# Fitting a nanobody to the helices and loops of CueR

The surface this nanobody covers is a patch of helices and loops where tyrosine rings lie among charged side chains, many of them positive. It belongs to CueR, a helix-turn-helix transcriptional regulator from Cellvibrionales. All structures and outcomes here are computed, and none has been measured.

Target sequence: MNISQAARASGLSAKTIRYYEDIGLVVPAQRADNGYRQYGEADLDELQFLSRARQMGFDLDECRQLLSLLRDHSRHSAQARELVLEKSRQVRERIRQLKVMQRQLDDMARRCRGDDGPDCAILDDLSGGEHRHV

Starting nanobody: QVQLQESGGGLVQAGGSLRLSCAASGSGFRLLVVDWDRQAPGKQRELVATITPSGKTNYADSVKGRFTISRDNAKNTVYLQMNSLKPEDTAVYYCNALIIDPNDQLADYWGQGTQVTVSS

The predicted pose of the binder on its target:
Amino acid sequence: MNISQAARASGLSAKTIRYYEDIGLVVPAQRADNGYRQYGEADLDELQFLSRARQMGFDLDECRQLLSLLRDHSRHSAQARELVLEKSRQVRERIRQLKVMQRQLDDMARRCRGDDGPDCAILDDLSGGEHRHV
Amino acid sequence: QVQLQESGGGLVQAGGSLRLSCAASGSGFRLLVVDWDRQAPGKQRELVATITPSGKTNYADSVKGRFTISRDNAKNTVYLQMNSLKPEDTAVYYCNALIIDPNDQLADYWGQGTQVTVSS
């Protein structure tokens, strides 16, 4: 498949795939007779693995470590487990922060019913010069 | 917040030169892979040049030997030096880039474009 097809199938942009090749995160794709990049099944599997890992919040160095463990097929489950557990802790903290933001938004909405009337606590708050926050 | 800003376009006589710039604004944002595209009226957008963070470059055949893409990482800016300009080079030139933010997030951005007009 070409780079456009690989991007679509992995959920990565074509520039992201070229970047991963440039920094050595993935092996550069082989070239077809017309000079365009060609991606095989193994290439796509790694790109899809990276796409999922990035969506879970692993940075590029962590992704490099995870790919190294994937390629080795040996006893690295403890190292992979530790990376995942630390990421899970970070996600839990982010969930806590988002719940605080949700409560703040609910409180703002409670103060303003959003009817056709002229009074609205949200608009009053904004008229006072404070920045909108969520 | 990140913005890509192209500059350096204008009117030039055939055989002349222009230098386009593409700069990313914002603290901690960096340009990674950068492409220059162009689009002439009534034509499809065409890739002109690309540069990677390692400095690898590629050019469209129509501009090889006349155009040079370069980068200044300290200024977070990419340049397109256009020499020996021809009327066929008349187009809107777009910078489009992969950018990394301080939180290690990657995103694609496009600039607004800059007009290059080459008179015969």

Residues are numbered sequentially along each chain, not by an antibody scheme. Each step makes replacements in the best design so far, in or beside the nanobody's binding loops, CDR1, CDR2 and CDR3.

## CDR3 and CDR2 against the helices

Step 1. The binder's Asp104, in CDR3, makes a salt bridge and a backbone hydrogen bond with target Arg54, and hydrogen-bonds to the backbone of target Leu60. What does Asp104→Asn do?

Prediction: Binding is expected to weaken, and the model no longer places the nanobody reliably. Asparagine is nearly the same shape but neutral, which suggests that negative charge matters here.

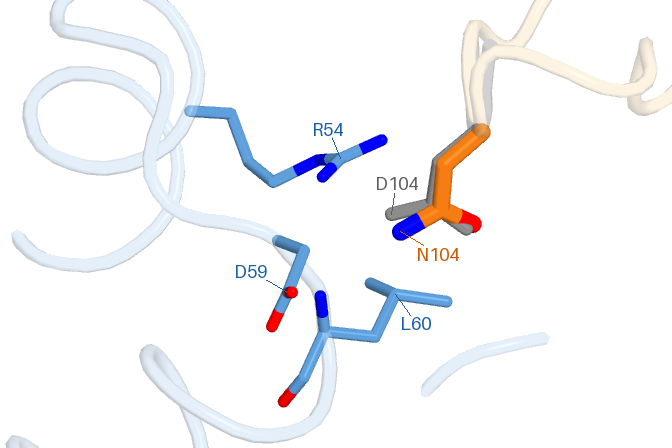
Asp104→Asn beside target Arg54, Asp59 and Leu60, with the old side chain gray, the new one orange and target residues blue. Each close-up shows one of several predicted models, with close polar atoms joined by dashes; the text follows the consensus of the predictions, so the two can differ.

Step 2. Thr50 in CDR2 hydrogen-bonds to target Arg18, while Leu106 in CDR3 rests against target Tyr19 and Tyr20. How does Thr50→His fare with Leu106→Lys?

Prediction: The calculation strongly disfavors the pair. No dependable complex emerges. Lysine may be costly to bury against the rings, and histidine may crowd the arginine, but the effects cannot be separated.

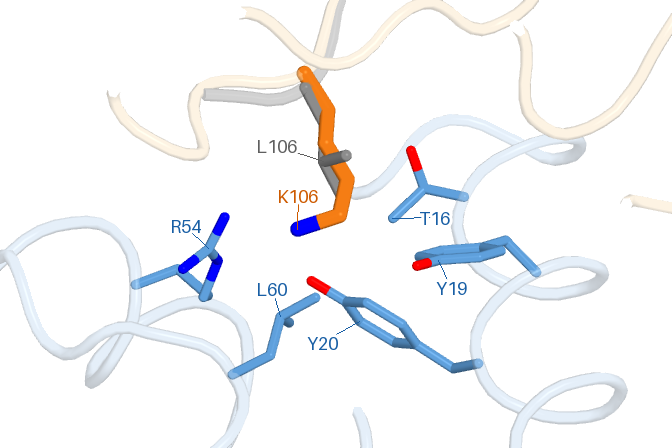
Leu106→Lys, laid onto the earlier design's pose, with target Thr16, Tyr19, Tyr20, Arg54 and Leu60.

## Around the target's Asp22

Step 3. Thr52 in CDR2 lies against target Asp22 and hydrogen-bonds to it. What follows from Thr52→Asn?

Prediction: Computed affinity is essentially unchanged, and threonine stays. Asparagine makes the same contacts, as a small hydrogen-bond donor can. The binder's Ser54 loses its hydrogen bonds to Asp22, apparently at little net cost.

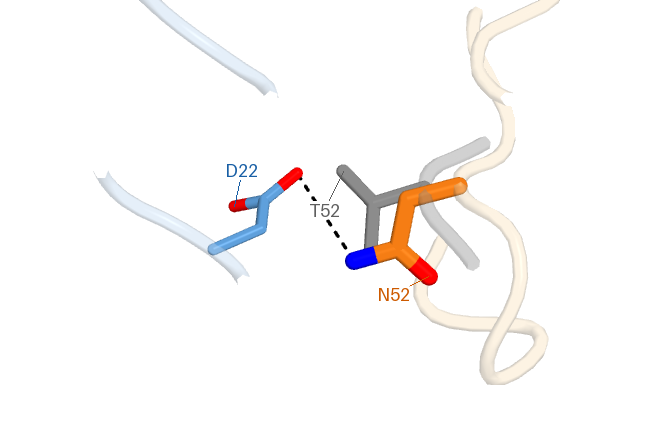
Thr52→Asn next to target Asp22.

Step 4. What about Thr52→Asp, replacing that same partner of target Asp22?

Prediction: This variant is expected to be a much weaker binder. Its position on the target becomes uncertain. Unlike threonine or asparagine, a charged aspartate side chain cannot donate a hydrogen bond, and it probably repels Asp22.

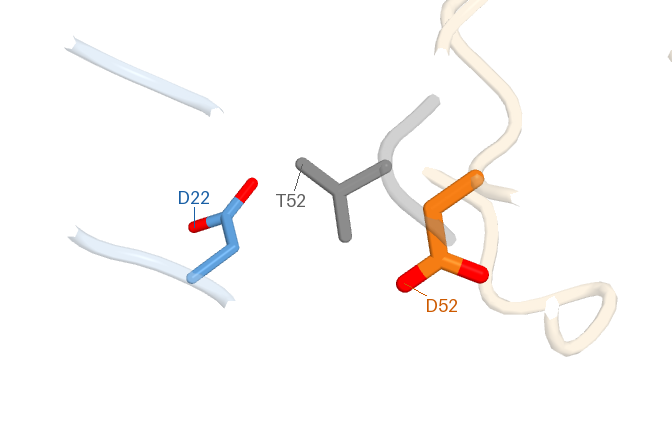
Thr52→Asp next to target Asp22.

## The tyrosine patch and its neighbors

Step 5. In CDR3, Leu98 touches target Lys15 and Tyr19, and Asp104 holds target Arg54 and Leu60. What happens with Leu98→Ile plus Asp104→Leu?

Prediction: Modelled affinity decreases sharply, with no clear bound arrangement. Losing the charge at 104 may hurt, as step 1 suggests, and isoleucine's branch near the backbone may also fit poorly.

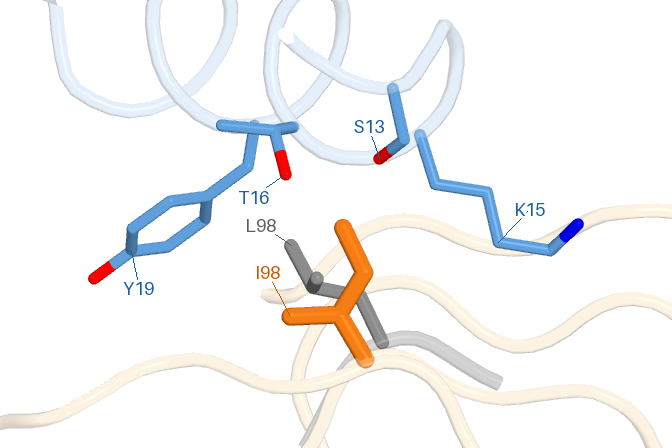
Leu98→Ile among target Ser13, Lys15, Thr16 and Tyr19.

Step 6. Asp104→Glu lengthens the binder's salt-bridge partner for target Arg54 by one carbon. How is it received?

Prediction: The calculation favors it, and Glu104 is carried forward. The backbone hydrogen bond to Arg54 remains, but the salt bridge and the bond to target Leu60 disappear, and the acid sits near the like charge of target Asp59. These contacts do not explain the gain.

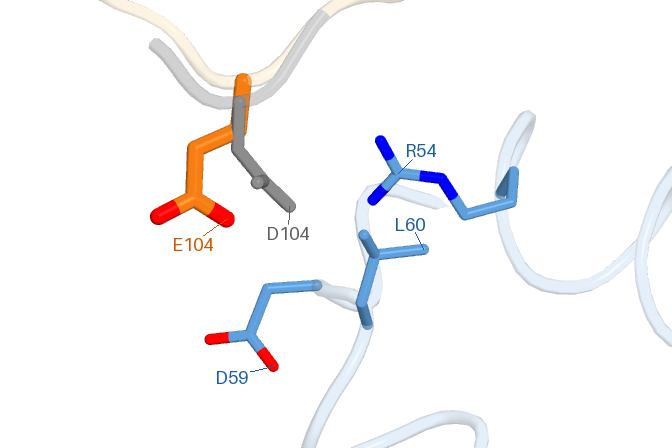
Asp104→Glu with target Arg54, Asp59 and Leu60.

Step 7. In the best design so far, CDR2's Lys56 forms a salt bridge with target Asp22, and CDR3's Leu106 leans on target Tyr19 and Tyr20. What do Lys56→Thr and Leu106→Phe do together?

Prediction: They are predicted to improve binding, and both are kept. Thr56 only grazes Asp22, while Phe106 meets the tyrosines and also reaches target Thr16. A broad ring plausibly covers this patch more fully, though this step alone cannot assign credit.

Elsewhere, the binder's Asn58 and Asp61 gain hydrogen bonds to target Arg31 and Tyr36, respectively. Target Arg18 loses its salt bridge to binder Asp35 and trades its hydrogen bond with binder Thr50 for packing. Binder Asp108 lets go of target Ser13.

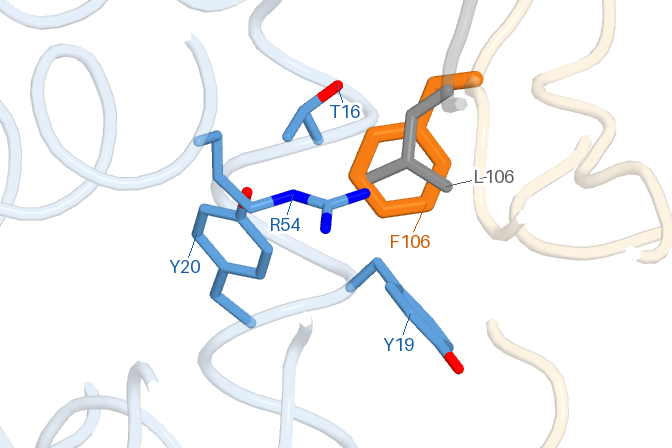
Leu106→Phe with target Thr16, Tyr19, Tyr20 and Arg54.

Step 8. Leu32 in CDR1 sits against target Tyr19, and Asn96 in CDR3 hydrogen-bonds to target Lys15. What is the effect of Leu32→Ile with Asn96→Ile?

Prediction: The pair is predicted to impair binding severely, leaving no trustworthy structure to inspect. Isoleucine's side chain cannot accept the lysine's hydrogen bond, and altered branching at 32 could disturb packing as well.

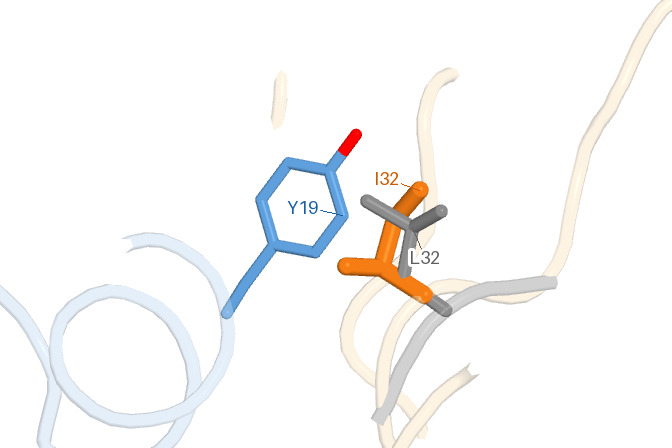
Leu32→Ile, laid onto the earlier design's pose, beside target Tyr19.

Step 9. The binder's Phe106 spans target Thr16, Tyr19 and Tyr20. What if Phe106→Leu restores the original residue while Thr56 remains?

Prediction: Computed affinity decreases, so phenylalanine stays. Leucine keeps the tyrosines but misses Thr16, and the contact shifts elsewhere in step 7 reverse. This isolates a benefit from the ring, which seems to affect how the whole nanobody sits.

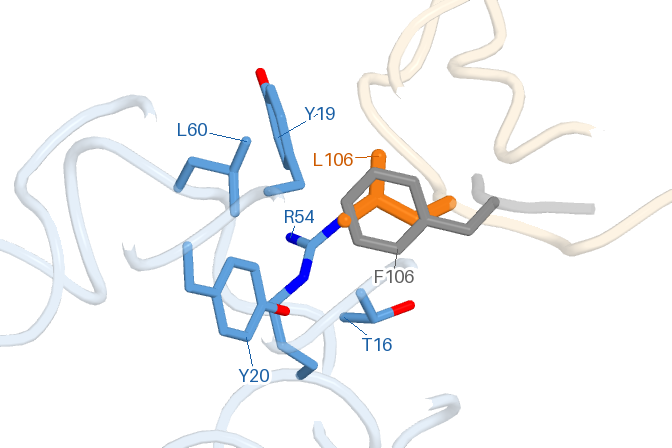
Phe106→Leu with target Thr16, Tyr19, Tyr20, Arg54 and Leu60.

## The arginine cluster

Step 10. Asn58 in CDR2 hydrogen-bonds to target Arg31, whereas Ile99 in CDR3 has no lasting contact with the target. How do Asn58→Asp and Ile99→Val perform?

Prediction: The variant is expected to be a stronger binder and becomes the best design so far. Asp58 forms salt bridges with target Arg18, Arg31 and Arg37, and Val99 still makes no steady contact. Charge pairing is the likely reason, although neither replacement is tested alone.

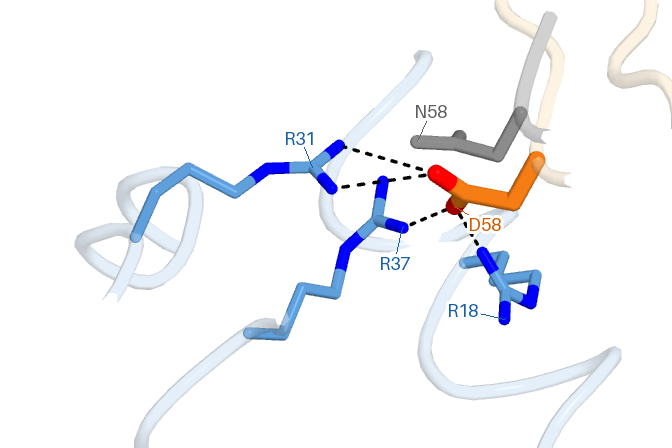
Asn58→Asp with target Arg18, Arg31 and Arg37.

Step 11. Binder Asp58 now engages those arginines, and binder Phe106 covers target Thr16 and the tyrosines. Where do Asp58→Tyr and Phe106→Ala lead?

Prediction: Modelled affinity decreases steeply, and the nanobody finds no well-defined seat. One replacement removes a complementary charge and the other most of a packing surface, so both may contribute.

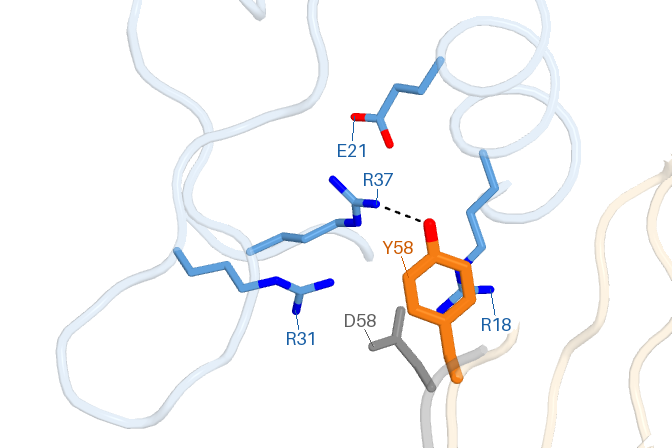
Asp58→Tyr with target Arg18, Glu21, Arg31 and Arg37.

## Along the helix from Lys15 to Asp22

Step 12. Ser54 in CDR2 hydrogen-bonds to target Asp22 through its backbone and side chain, and Leu98 in CDR3 rests on target Lys15. What comes of Ser54→Thr with Leu98→Gly?

Prediction: The combination is heavily disfavored by the calculation. It yields no convincing complex. Glycine gives up leucine's packing and may loosen the loop, while threonine's extra methyl could crowd its neighbors.

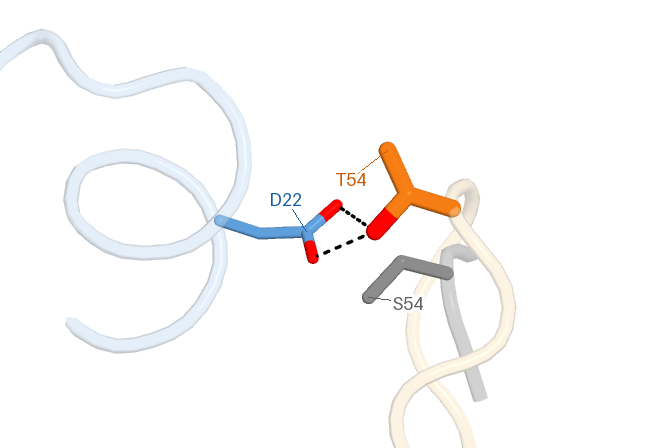
Ser54→Thr beside target Asp22.

Step 13. Ala97 in CDR3 only brushes target Lys15. What happens when Ala97→Gln joins Ser54→Tyr, replacing the serine bonded to target Asp22?

Prediction: A far weaker binder is expected, and its placement is unresolved. Both side chains grow considerably, so lack of room at either site is a reasonable guess.

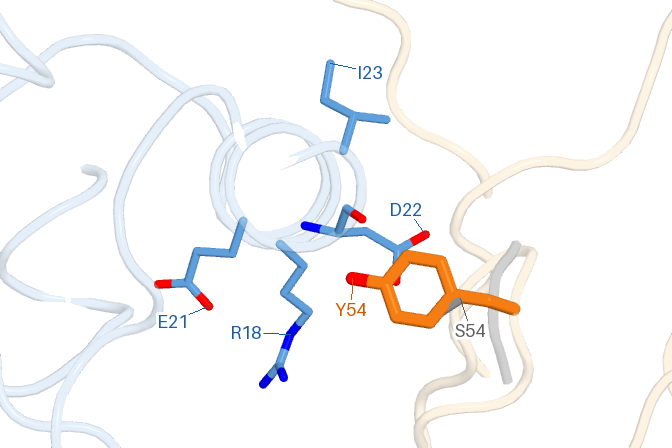
Ser54→Tyr, laid onto the earlier design's pose, with target Arg18, Glu21, Asp22 and Ile23.

Step 14. Target Lys15 hydrogen-bonds to the binder's Asn96 and lies against its Leu98. How does it take to Asn96→Trp and Leu98→Tyr?

Prediction: Together they are predicted to impair binding greatly. The model settles on no reliable geometry, perhaps because the bulky rings overfill the space around the lysine.

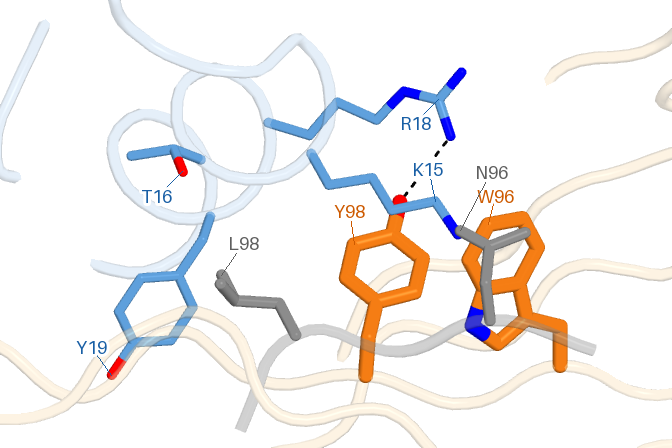
Leu98→Tyr and Asn96→Trp with target Lys15, Thr16, Arg18 and Tyr19.

Step 15. With binder Asp58 bridging the target's arginines and binder Leu98 touching target Lys15, what results from Asp58→Ser plus Leu98→Tyr?

Prediction: The calculation disfavors this pair by a wide margin and gives no firm picture of the complex. Serine cannot form salt bridges, and tyrosine may be too large at 98. Either could account for the loss.

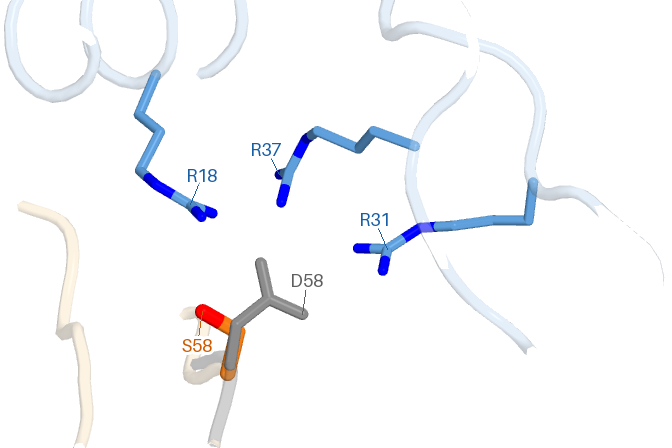
Asp58→Ser, laid onto the earlier design's pose, with target Arg18, Arg31 and Arg37.

## The whole interface

The best design overall comes from step 10 and carries Lys56→Thr, Asn58→Asp, Ile99→Val, Asp104→Glu and Leu106→Phe. It is expected to be a much stronger binder than the start, with moderate confidence in its modelled interface. In this complex, Glu104 touches target Leu60 and hydrogen-bonds to its backbone, and binder Asp108 forms a salt bridge with target Lys15.

Final nanobody: QVQLQESGGGLVQAGGSLRLSCAASGSGFRLLVVDWDRQAPGKQRELVATITPSGTTDYADSVKGRFTISRDNAKNTVYLQMNSLKPEDTAVYYCNALVIDPNEQFADYWGQGTQVTVSS

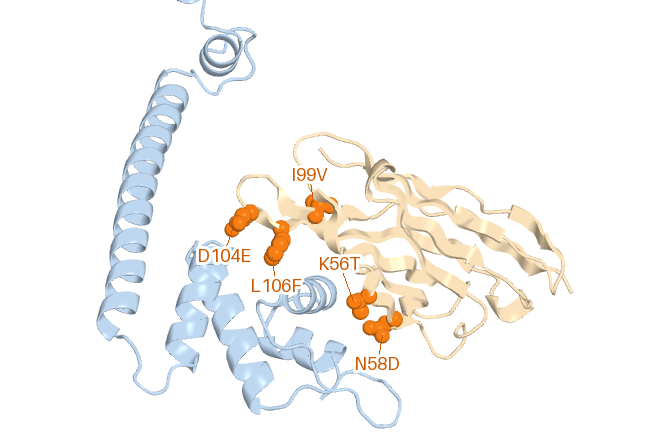
The final complex, with the target pale blue, the binder pale orange and side chains that differ from the start as orange spheres.

The predictions favor a binder that covers the target's tyrosines with nonpolar groups and meets its positive charges with acids. Single replacements support phenylalanine over leucine at 106, and glutamate over aspartate over asparagine at 104. Aspartate at 58, facing the arginine cluster, also looks valuable, though that evidence comes from paired replacements.

The binder's Leu32, Val33 and Pro53 complete the packing on target Tyr19, while its Asp35, Asn96, Leu98 and Asp108 surround target Lys15. Opposite target Asp22, the predictions favor small, neutral hydrogen-bond donors: threonine or asparagine at 52, with serine retained at 54.

The clearest thing to avoid is an acid at binder position 52. Paired replacements also caution against lysine or alanine at 106, losing the charge at 58, bulky residues at 54 or 96 to 98, and trading Leu98 for isoleucine or glycine.